# Side-chain swaps in a minibinder for a PadR domain

The starting design is a 73-residue helical minibinder that lays its second and third helices against a PadR N-terminal domain-containing transcription regulator from Pseudonardiales-order bacteria (Pseudonocardiales).

Target: MAELEPRNFLQPCLLLLLRERPDHGYELAARLRPMHDGDGDAGGVYRALRGLERQGLVRSEWQTSEVGPARRTYHLTADGVACLDAQAQGLERIHQVLHVFLDRYARVVAADRRFGLEGVGDEPCHDRGDGRDRDGGVRPAYRAGRRAGR

Starting binder: PTIREALREAYREFKRARREYPGDPEVQEAAFDAMFIVEDVLDSGDDAPDVDEHLSAALHQVRYARRVLRARQ

Predicted structure:
Amino acid sequence: MAELEPRNFLQPCLLLLLRERPDHGYELAARLRPMHDGDGDAGGVYRALRGLERQGLVRSEWQTSEVGPARRTYHLTADGVACLDAQAQGLERIHQVLHVFLDRYARVVAADRRFGLEGVGDEPCHDRGDGRDRDGGVRPAYRAGRRAGR
Amino acid sequence: PTIREALREAYREFKRARREYPGDPEVQEAAFDAMFIVEDVLDSGDDAPDVDEHLSAALHQVRYARRVLRARQ
Repeated sequence: MAELEPRNFLQPCLLLLLRERPDHGYELAARLRPMHDGDGDAGGVYRALRGLERQGLVRSEWQTSEVGPARRTYHLTADGVACLDAQAQGLERIHQVLHVFLDRYARVVAADRRFGLEGVGDEPCHDRGDGRDRDGGVRPAYRAGRRAGR
Repeated sequence: PTIREALREAYREFKRARREYPGDPEVQEAAFDAMFIVEDVLDSGDDAPDVDEHLSAALHQVRYARRVLRARQ
């Protein structure tokens, strides 16, 4: 498996958020938090948006008011939509591979519970067990996974 | 001090403000936006076609964010 994590996940996240609606930097940083673990500090979000603009994937305009904040609003371009679609297709392929991996892992764990091979506790009833996408700390042989989806 | 030096100082001021007021959404938004705009101006060359607009927006947001901070001091 060549990559367990996207090399630059921030870019596709920003493209997706702008596909949903145009927005400005602070709001984009707030909207990023559920999708992206890296902190969206002002510099990081700015540099990503600047890079996307240089590539022609987004465009921006200033909106000012006499008494309120000045804001730079970003919009997705047609090229940005095409790029997002291509990235989403790549992510879908990765998701399919992760689904197979996590499904097989869940079956191994369920078989252990059914036959009592691990003796994991005195619980009278066990789930068939799923992992989460990332922070599953189970066994040390490799980073333990959790269920990625189906 | 040059305008660019003043903008760099403002950036550091707002970075500190975000650390000092982590639970204050008005400070967080105003300081974030000021830092964002200041970085945009500092990365732009003096010959960029919209440099005057970027500088005006940066100075506006710096003044706005300082008003927000003064209300907390």

On binder helix 2, Phe32 and Phe36 rest against the target's helices, while Glu29, Glu39 and Asp40 pair with target arginines. Helix 3 meets the target's strand residue Trp62 and its Gly68–Pro69–Ala70 loop.

Every structure and outcome here is a computed prediction, and no binding has been measured. Each candidate carries swaps in the current lead, initially the starting design, and these are kept only if it takes the lead.

## I37Q + E53D

Binder Ile37 in helix 2 rests on target Trp62, which binder Glu53 in helix 3 only grazes. Is I37Q + E53D an upgrade over the current lead?

No, it is predicted to be a sideways move. Gln37 still lies against the tryptophan, suggesting that a neutral polar side chain can serve here. Asp53 stays peripheral, and the backbone of binder Asp40 gains a hydrogen bond to target Tyr46.

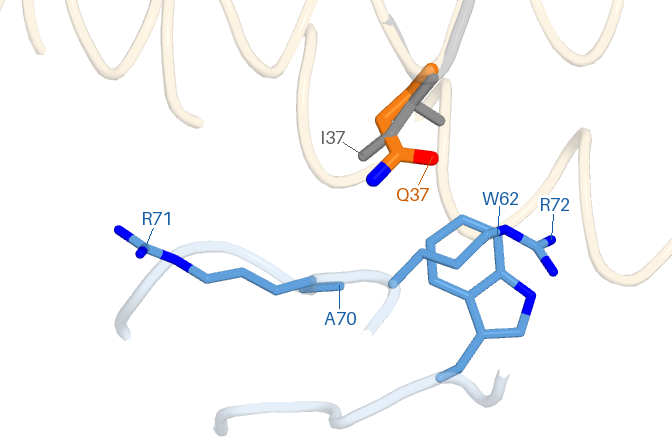
I37Q near target Trp62 and Arg72, with the old side chain gray, the new one orange and target residues blue. The close-ups each come from a single predicted structure, whose polar contacts are dashed; the discussion ignores those that don't recur across predictions.

## D40R + A57L

Binder Asp40 hydrogen-bonds to target Tyr46 and forms salt bridges with target Arg50 and Arg72. Binder Ala57 in helix 3 touches target Trp62. Would D40R + A57L tighten or loosen the grip?

The prediction is a looser grip, with no reliable placement of the binder. Arg40 may repel the target arginines, or Leu57 may crowd the tryptophan.

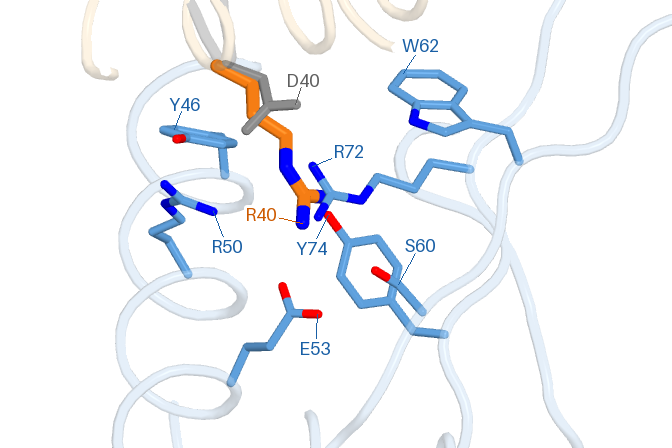
D40R overlaid on the earlier design's pose, near target Tyr46, Arg50 and Arg72.

## H54E

Binder His54 in helix 3 brushes target Trp62 and Arg72. Would H54E bind less well than the current lead?

No, it is expected to bind about as well. Glu54 forms a salt bridge with target Arg72, but the cost of drawing both charges out of water may cancel the benefit.

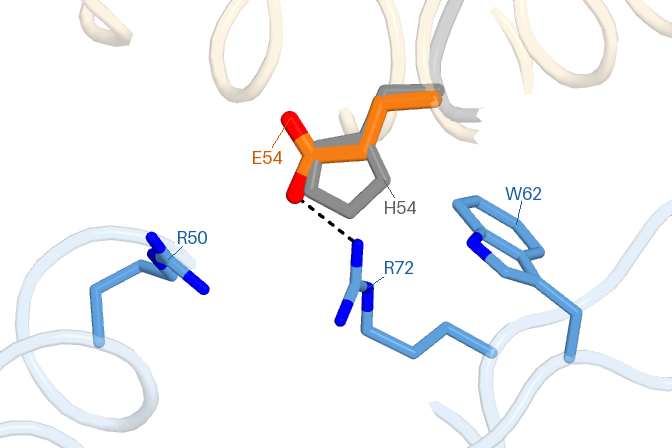
H54E beside target Arg50, Trp62 and Arg72.

## D43T

Binder Asp43 in helix 2 only just reaches target Tyr46. Would D43T hurt the grip?

No, predicted binding holds steady. Thr43 hydrogen-bonds to target Tyr46 and Arg50, perhaps merely replacing bonds those groups make with water.

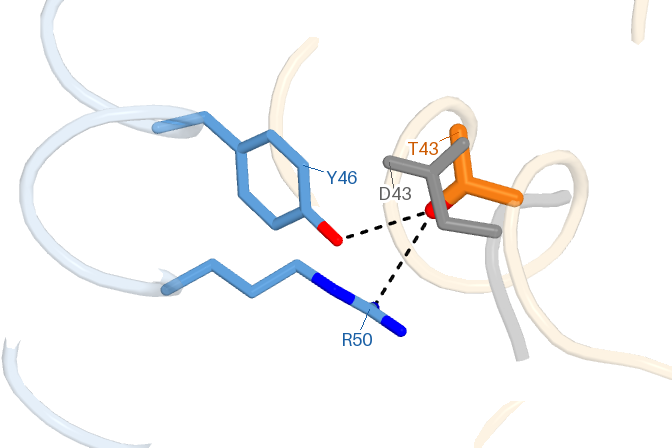
D43T beside target Tyr46 and Arg50.

## D33Y + H60W

Binder Asp33 in helix 2 skims target His24, Tyr26 and Arg71. Binder His60 in helix 3 hydrogen-bonds to the backbone of target Gly68 and touches target Ala70. Is D33Y + H60W a stronger binder?

No, it is modelled as weaker, and its pose is uncertain. Either large ring might be hard to accommodate beside the target's loops.

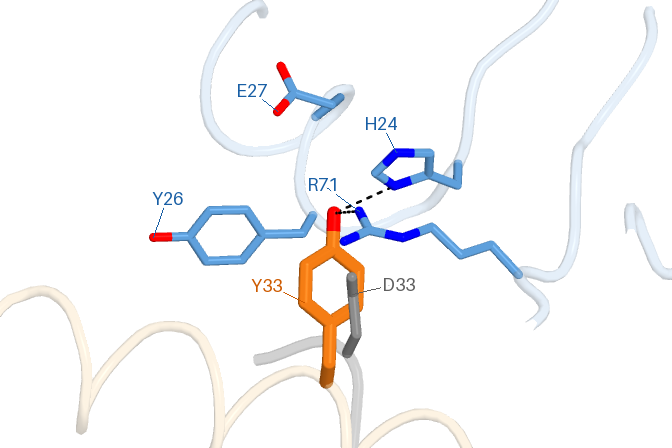
D33Y near target His24, Tyr26 and Arg71.

## F32A + D40E

Binder Phe32 nestles among target Gly25, Tyr26, Ala29, Asp41, Ala42 and Val45, while binder Asp40 engages target Tyr46, Arg50 and Arg72. Is F32A + D40E a gain, a loss or neutral?

It is a predicted loss, without a dependable pose. Alanine removes a broad nonpolar surface and glutamate extends the charge outward, but their effects cannot be separated.

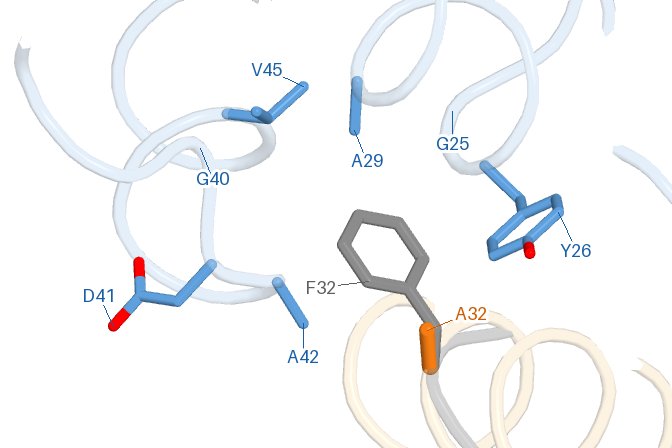
F32A overlaid on the earlier design's pose, among target Tyr26, Ala29 and Ala42.

## E29K

Binder Glu29 leans on target Tyr26 and forms a salt bridge with target Arg71. Is E29K an upgrade?

No, it is computed to be a sideways move. Lysine cannot keep that salt bridge, and the pose is too uncertain to explain why the reversal is tolerated.

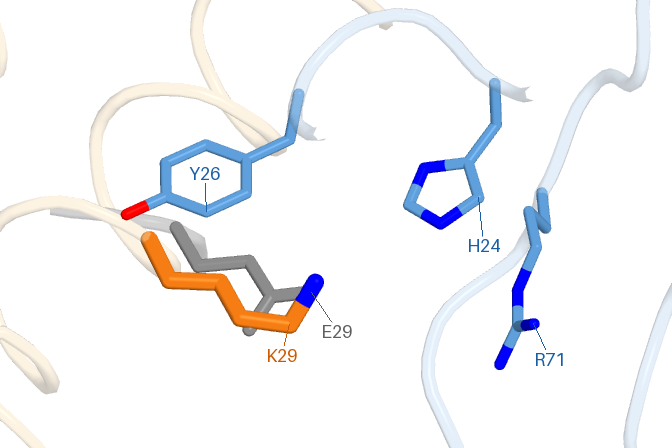
E29K near target His24, Tyr26 and Arg71.

## D33L + E53L

Binder Asp33 lightly touches target His24, Tyr26 and Arg71, and binder Glu53 grazes target Trp62. Would D33L + E53L tighten or loosen the grip?

It is expected to loosen it. No clear pose emerges, though removing two acids may reduce attraction to this arginine-rich surface.

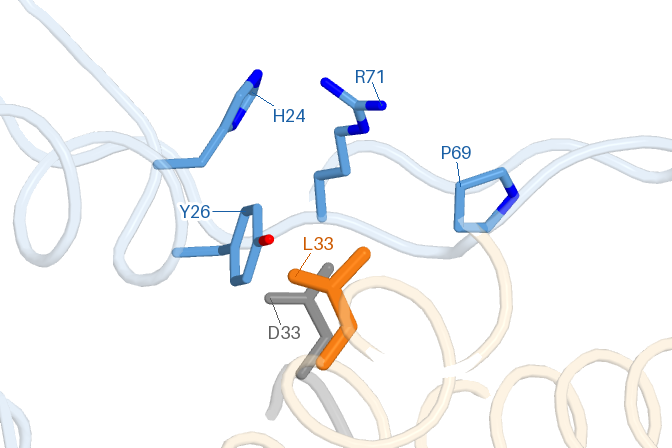
D33L near target Tyr26, Pro69 and Arg71.

## I37R

Binder Ile37 sits against target Trp62. Would I37R bind less well than the current lead?

Yes, it is predicted to bind less well, and its contacts are unresolved. Since glutamine is tolerated here, the likely trouble is arginine's length or its positive charge near target Arg71 and Arg72.

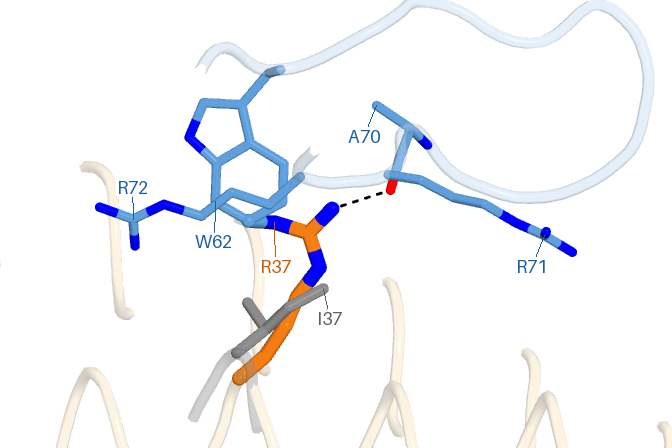
I37R beside target Trp62, Arg71 and Arg72.

## F32G + Y64D

Binder Phe32 covers the patch around target Tyr26 and Ala42, and binder Tyr64 in helix 3 lies on target Gly68 and Pro69. Would F32G + Y64D hurt the grip?

No, computed binding stays about level, although the candidate has no trustworthy pose. The contacts do not explain this, so it is weak evidence that either ring is dispensable.

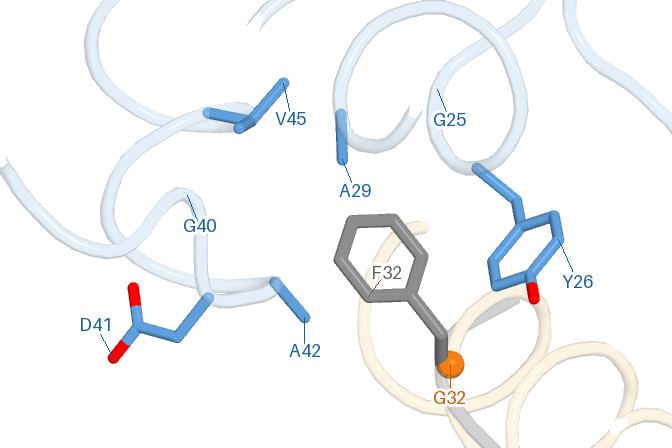
F32G overlaid on the earlier design's pose, among target Tyr26, Ala29 and Ala42.

## F32N + E39D

Binder Phe32 occupies that same patch, while binder Glu39 touches target Tyr46 and pairs with target Arg47. Is F32N + E39D a stronger binder?

No, it is predicted to be weaker and cannot be placed reliably. Asparagine may suit the largely nonpolar patch poorly, or the shorter acid may miss its partner.

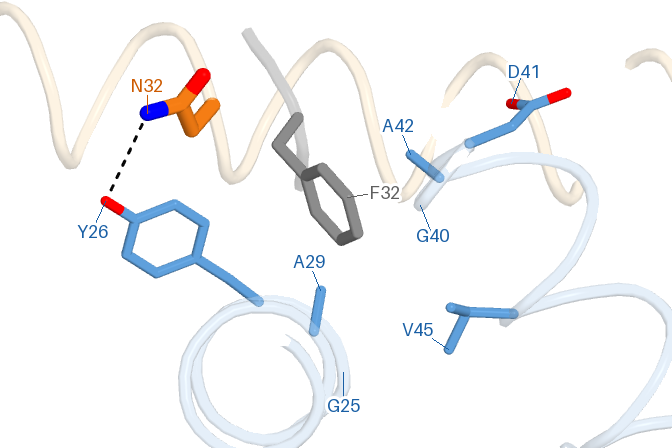
F32N among target Tyr26, Ala29, Ala42 and Val45.

## D40V + D43I

Binder Asp40 bonds with target Tyr46, Arg50 and Arg72, whereas binder Asp43 merely brushes that tyrosine. Is D40V + D43I a gain, a loss or neutral?

The prediction is neutral. Val40 loses the polar bonds but still touches target Tyr46, and Ile43 lies against target Tyr46, Arg47 and Arg50. Binder Asp33 also gains a hydrogen bond to the backbone of target Tyr26. The new contacts plausibly offset the lost ones.

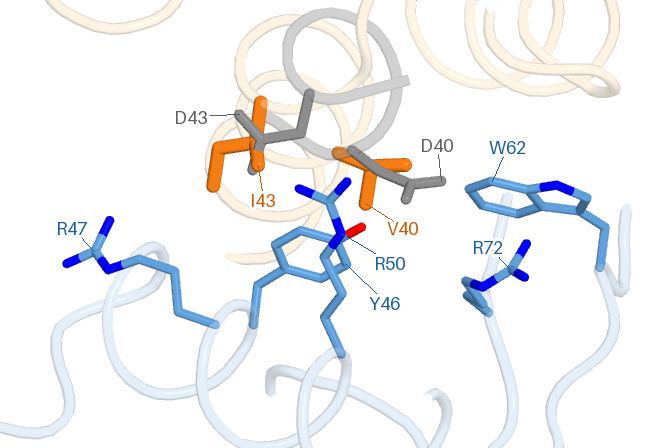
D40V + D43I near target Tyr46, Arg47 and Arg50.

## Q61N

Binder Gln61 in helix 3 touches target Pro69 and hydrogen-bonds to the backbone of target Ala70. Would Q61N tighten or loosen the grip?

It tightens the predicted grip greatly, and this candidate becomes the current lead. Asn61 keeps both contacts and also settles against target Ala70. Binder Asp33 now rests on target Pro69, binder Asp43 takes over from Asp40 in the salt bridge to target Arg50, and binder Arg67 loses its hydrogen bond to the backbone of target Val67. An amide shorter by one carbon may let the loop seat more snugly.

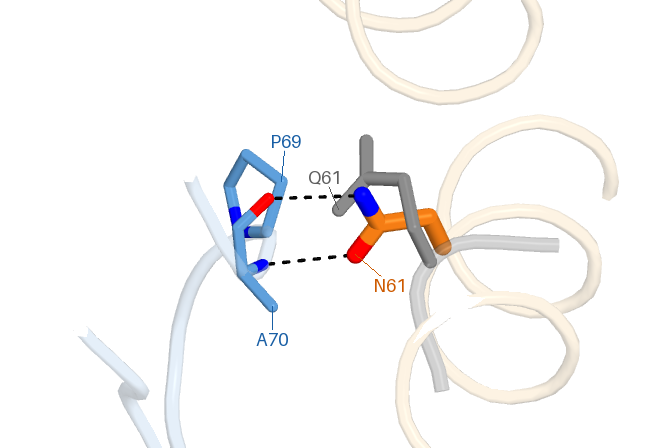
Q61N beside target Pro69 and Ala70.

## F32K

In the current lead, binder Phe32 contacts target Gly25, Tyr26, Ala29 and Ala42. Would F32K bind less well?

Yes, far less well in the prediction, with no settled pose. This lone swap probably trades useful ring packing for a charge that is costly to bury.

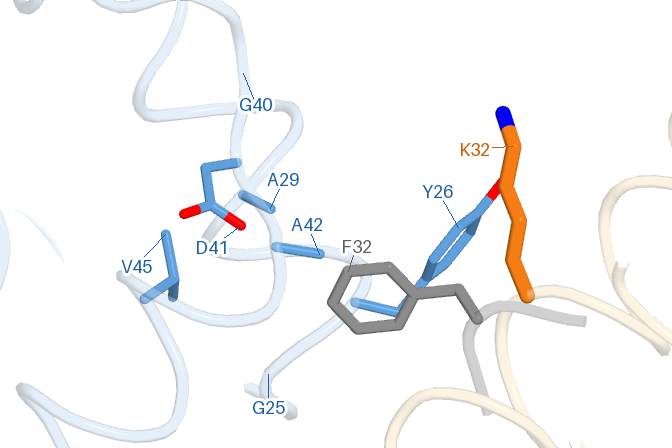
F32K among target Gly25, Tyr26, Ala29 and Ala42.

## R18A + D33N

Binder Arg18 in helix 1 hydrogen-bonds to the backbone of target Gly40. Binder Asp33 touches target Pro69 and pairs with target Arg71. Would R18A + D33N hurt the grip?

No, binding is expected to hold steady. Ala18 makes no lasting contact, and Asn33 keeps the proline contact without the salt bridge. Neither lost bond appears essential.

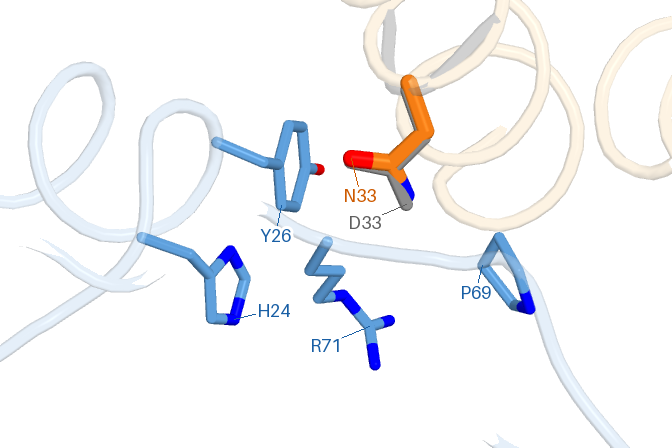
D33N near target Pro69 and Arg71.

## E29R + F32A

Binder Glu29 pairs with target Arg71, and both it and binder Phe32 press on target Tyr26. Is E29R + F32A a stronger binder?

No, it is modelled as far weaker, with its placement in doubt. Lost ring packing, repulsion from target Arg71 or both could be responsible.

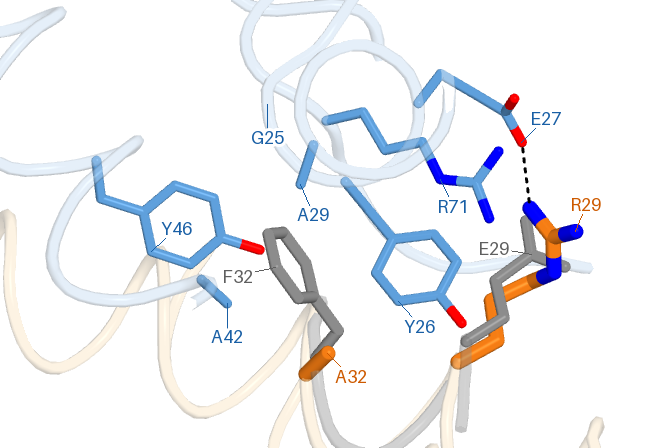
E29R + F32A near target Tyr26, Ala42 and Arg71.

## E39L + D40F

Binder Glu39 and Asp40 pair with target Arg47 and Arg72, respectively. Both touch target Tyr46, to which Asp40 also hydrogen-bonds. Is E39L + D40F a gain, a loss or neutral?

It is a predicted gain, and both swaps join Q61N in the current lead. Leu39 and Phe40 lie against target Tyr46, and Phe40 also meets target Arg72. Binder Glu53 gains a hydrogen bond to target Trp62, while binder His54 loses one to target Arg72. Covering the tyrosine with nonpolar groups may be worth more than the salt bridges, though neither swap can be credited alone.

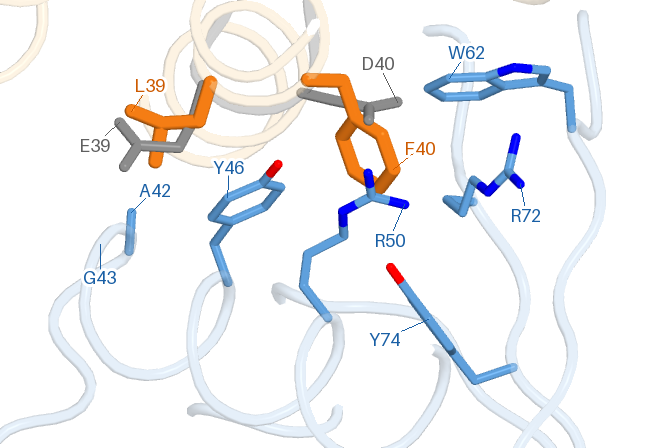
E39L + D40F near target Tyr46, Trp62 and Arg72.

## E53Q + H60Y

Binder Glu53 touches and hydrogen-bonds to target Trp62. Binder His60 bonds to the backbone of target Gly68 and rests on target Pro69. Is E53Q + H60Y an upgrade?

Yes, it is a predicted upgrade and takes the lead. Gln53 has no stable target contact, and Tyr60 lies on the proline without the backbone bond. Binder Asp33 gains packing against target Arg71, while binder Asp43 loses a salt bridge to target Arg54. Tyrosine rings often stack well on proline, which may help here, but neither swap is tested alone.

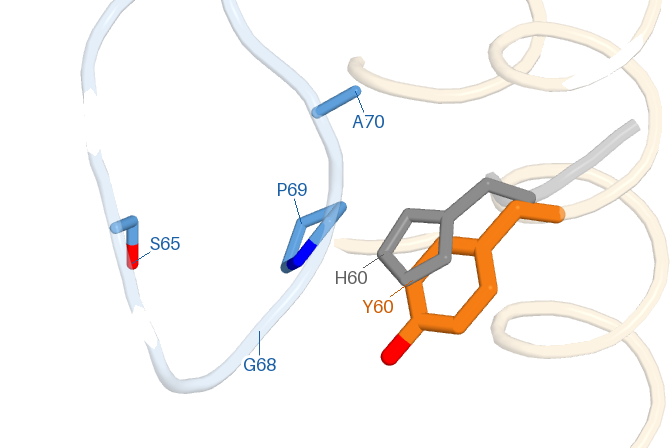
H60Y beside target Gly68, Pro69 and Ala70.

## What this target wants from a binder

The best design carries E39L + D40F + E53Q + H60Y + Q61N. It is predicted to bind far better than the start, with a confidently modelled interface.

Final binder: PTIREALREAYREFKRARREYPGDPEVQEAAFDAMFIVLFVLDSGDDAPDVDQHLSAALYNVRYARRVLRARQ

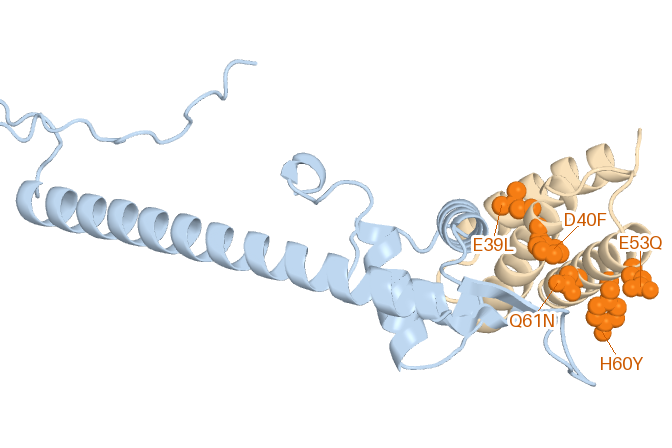
The final complex, with the target pale blue, the binder pale orange and side chains that differ from the start as orange spheres.

On binder helix 2, the predictions favor a nonpolar face. Phe32 covers the patch around target Tyr26, Ile37 meets target Trp62, and Leu39 and Phe40 lie on target Tyr46. Binder Phe36, never varied, reaches target Val45, Leu49 and Tyr74. Around this face, binder Glu29, Asp33 and Asp43 pair with target arginines, although individual salt bridges often seem replaceable.

On binder helix 3, they favor a close fit to the target's Gly68–Ala70 loop. A short amide at binder position 61 has the clearest support, and the best design flanks it with tyrosines at 60 and 64.

The predictions argue most directly against lysine at binder position 32 and arginine at 37. Every candidate lacking Phe32 fares worse except F32G + Y64D. Arginine or glutamate at binder position 40 and tyrosine or leucine at 33 also look unfavorable, though that evidence comes only from paired swaps.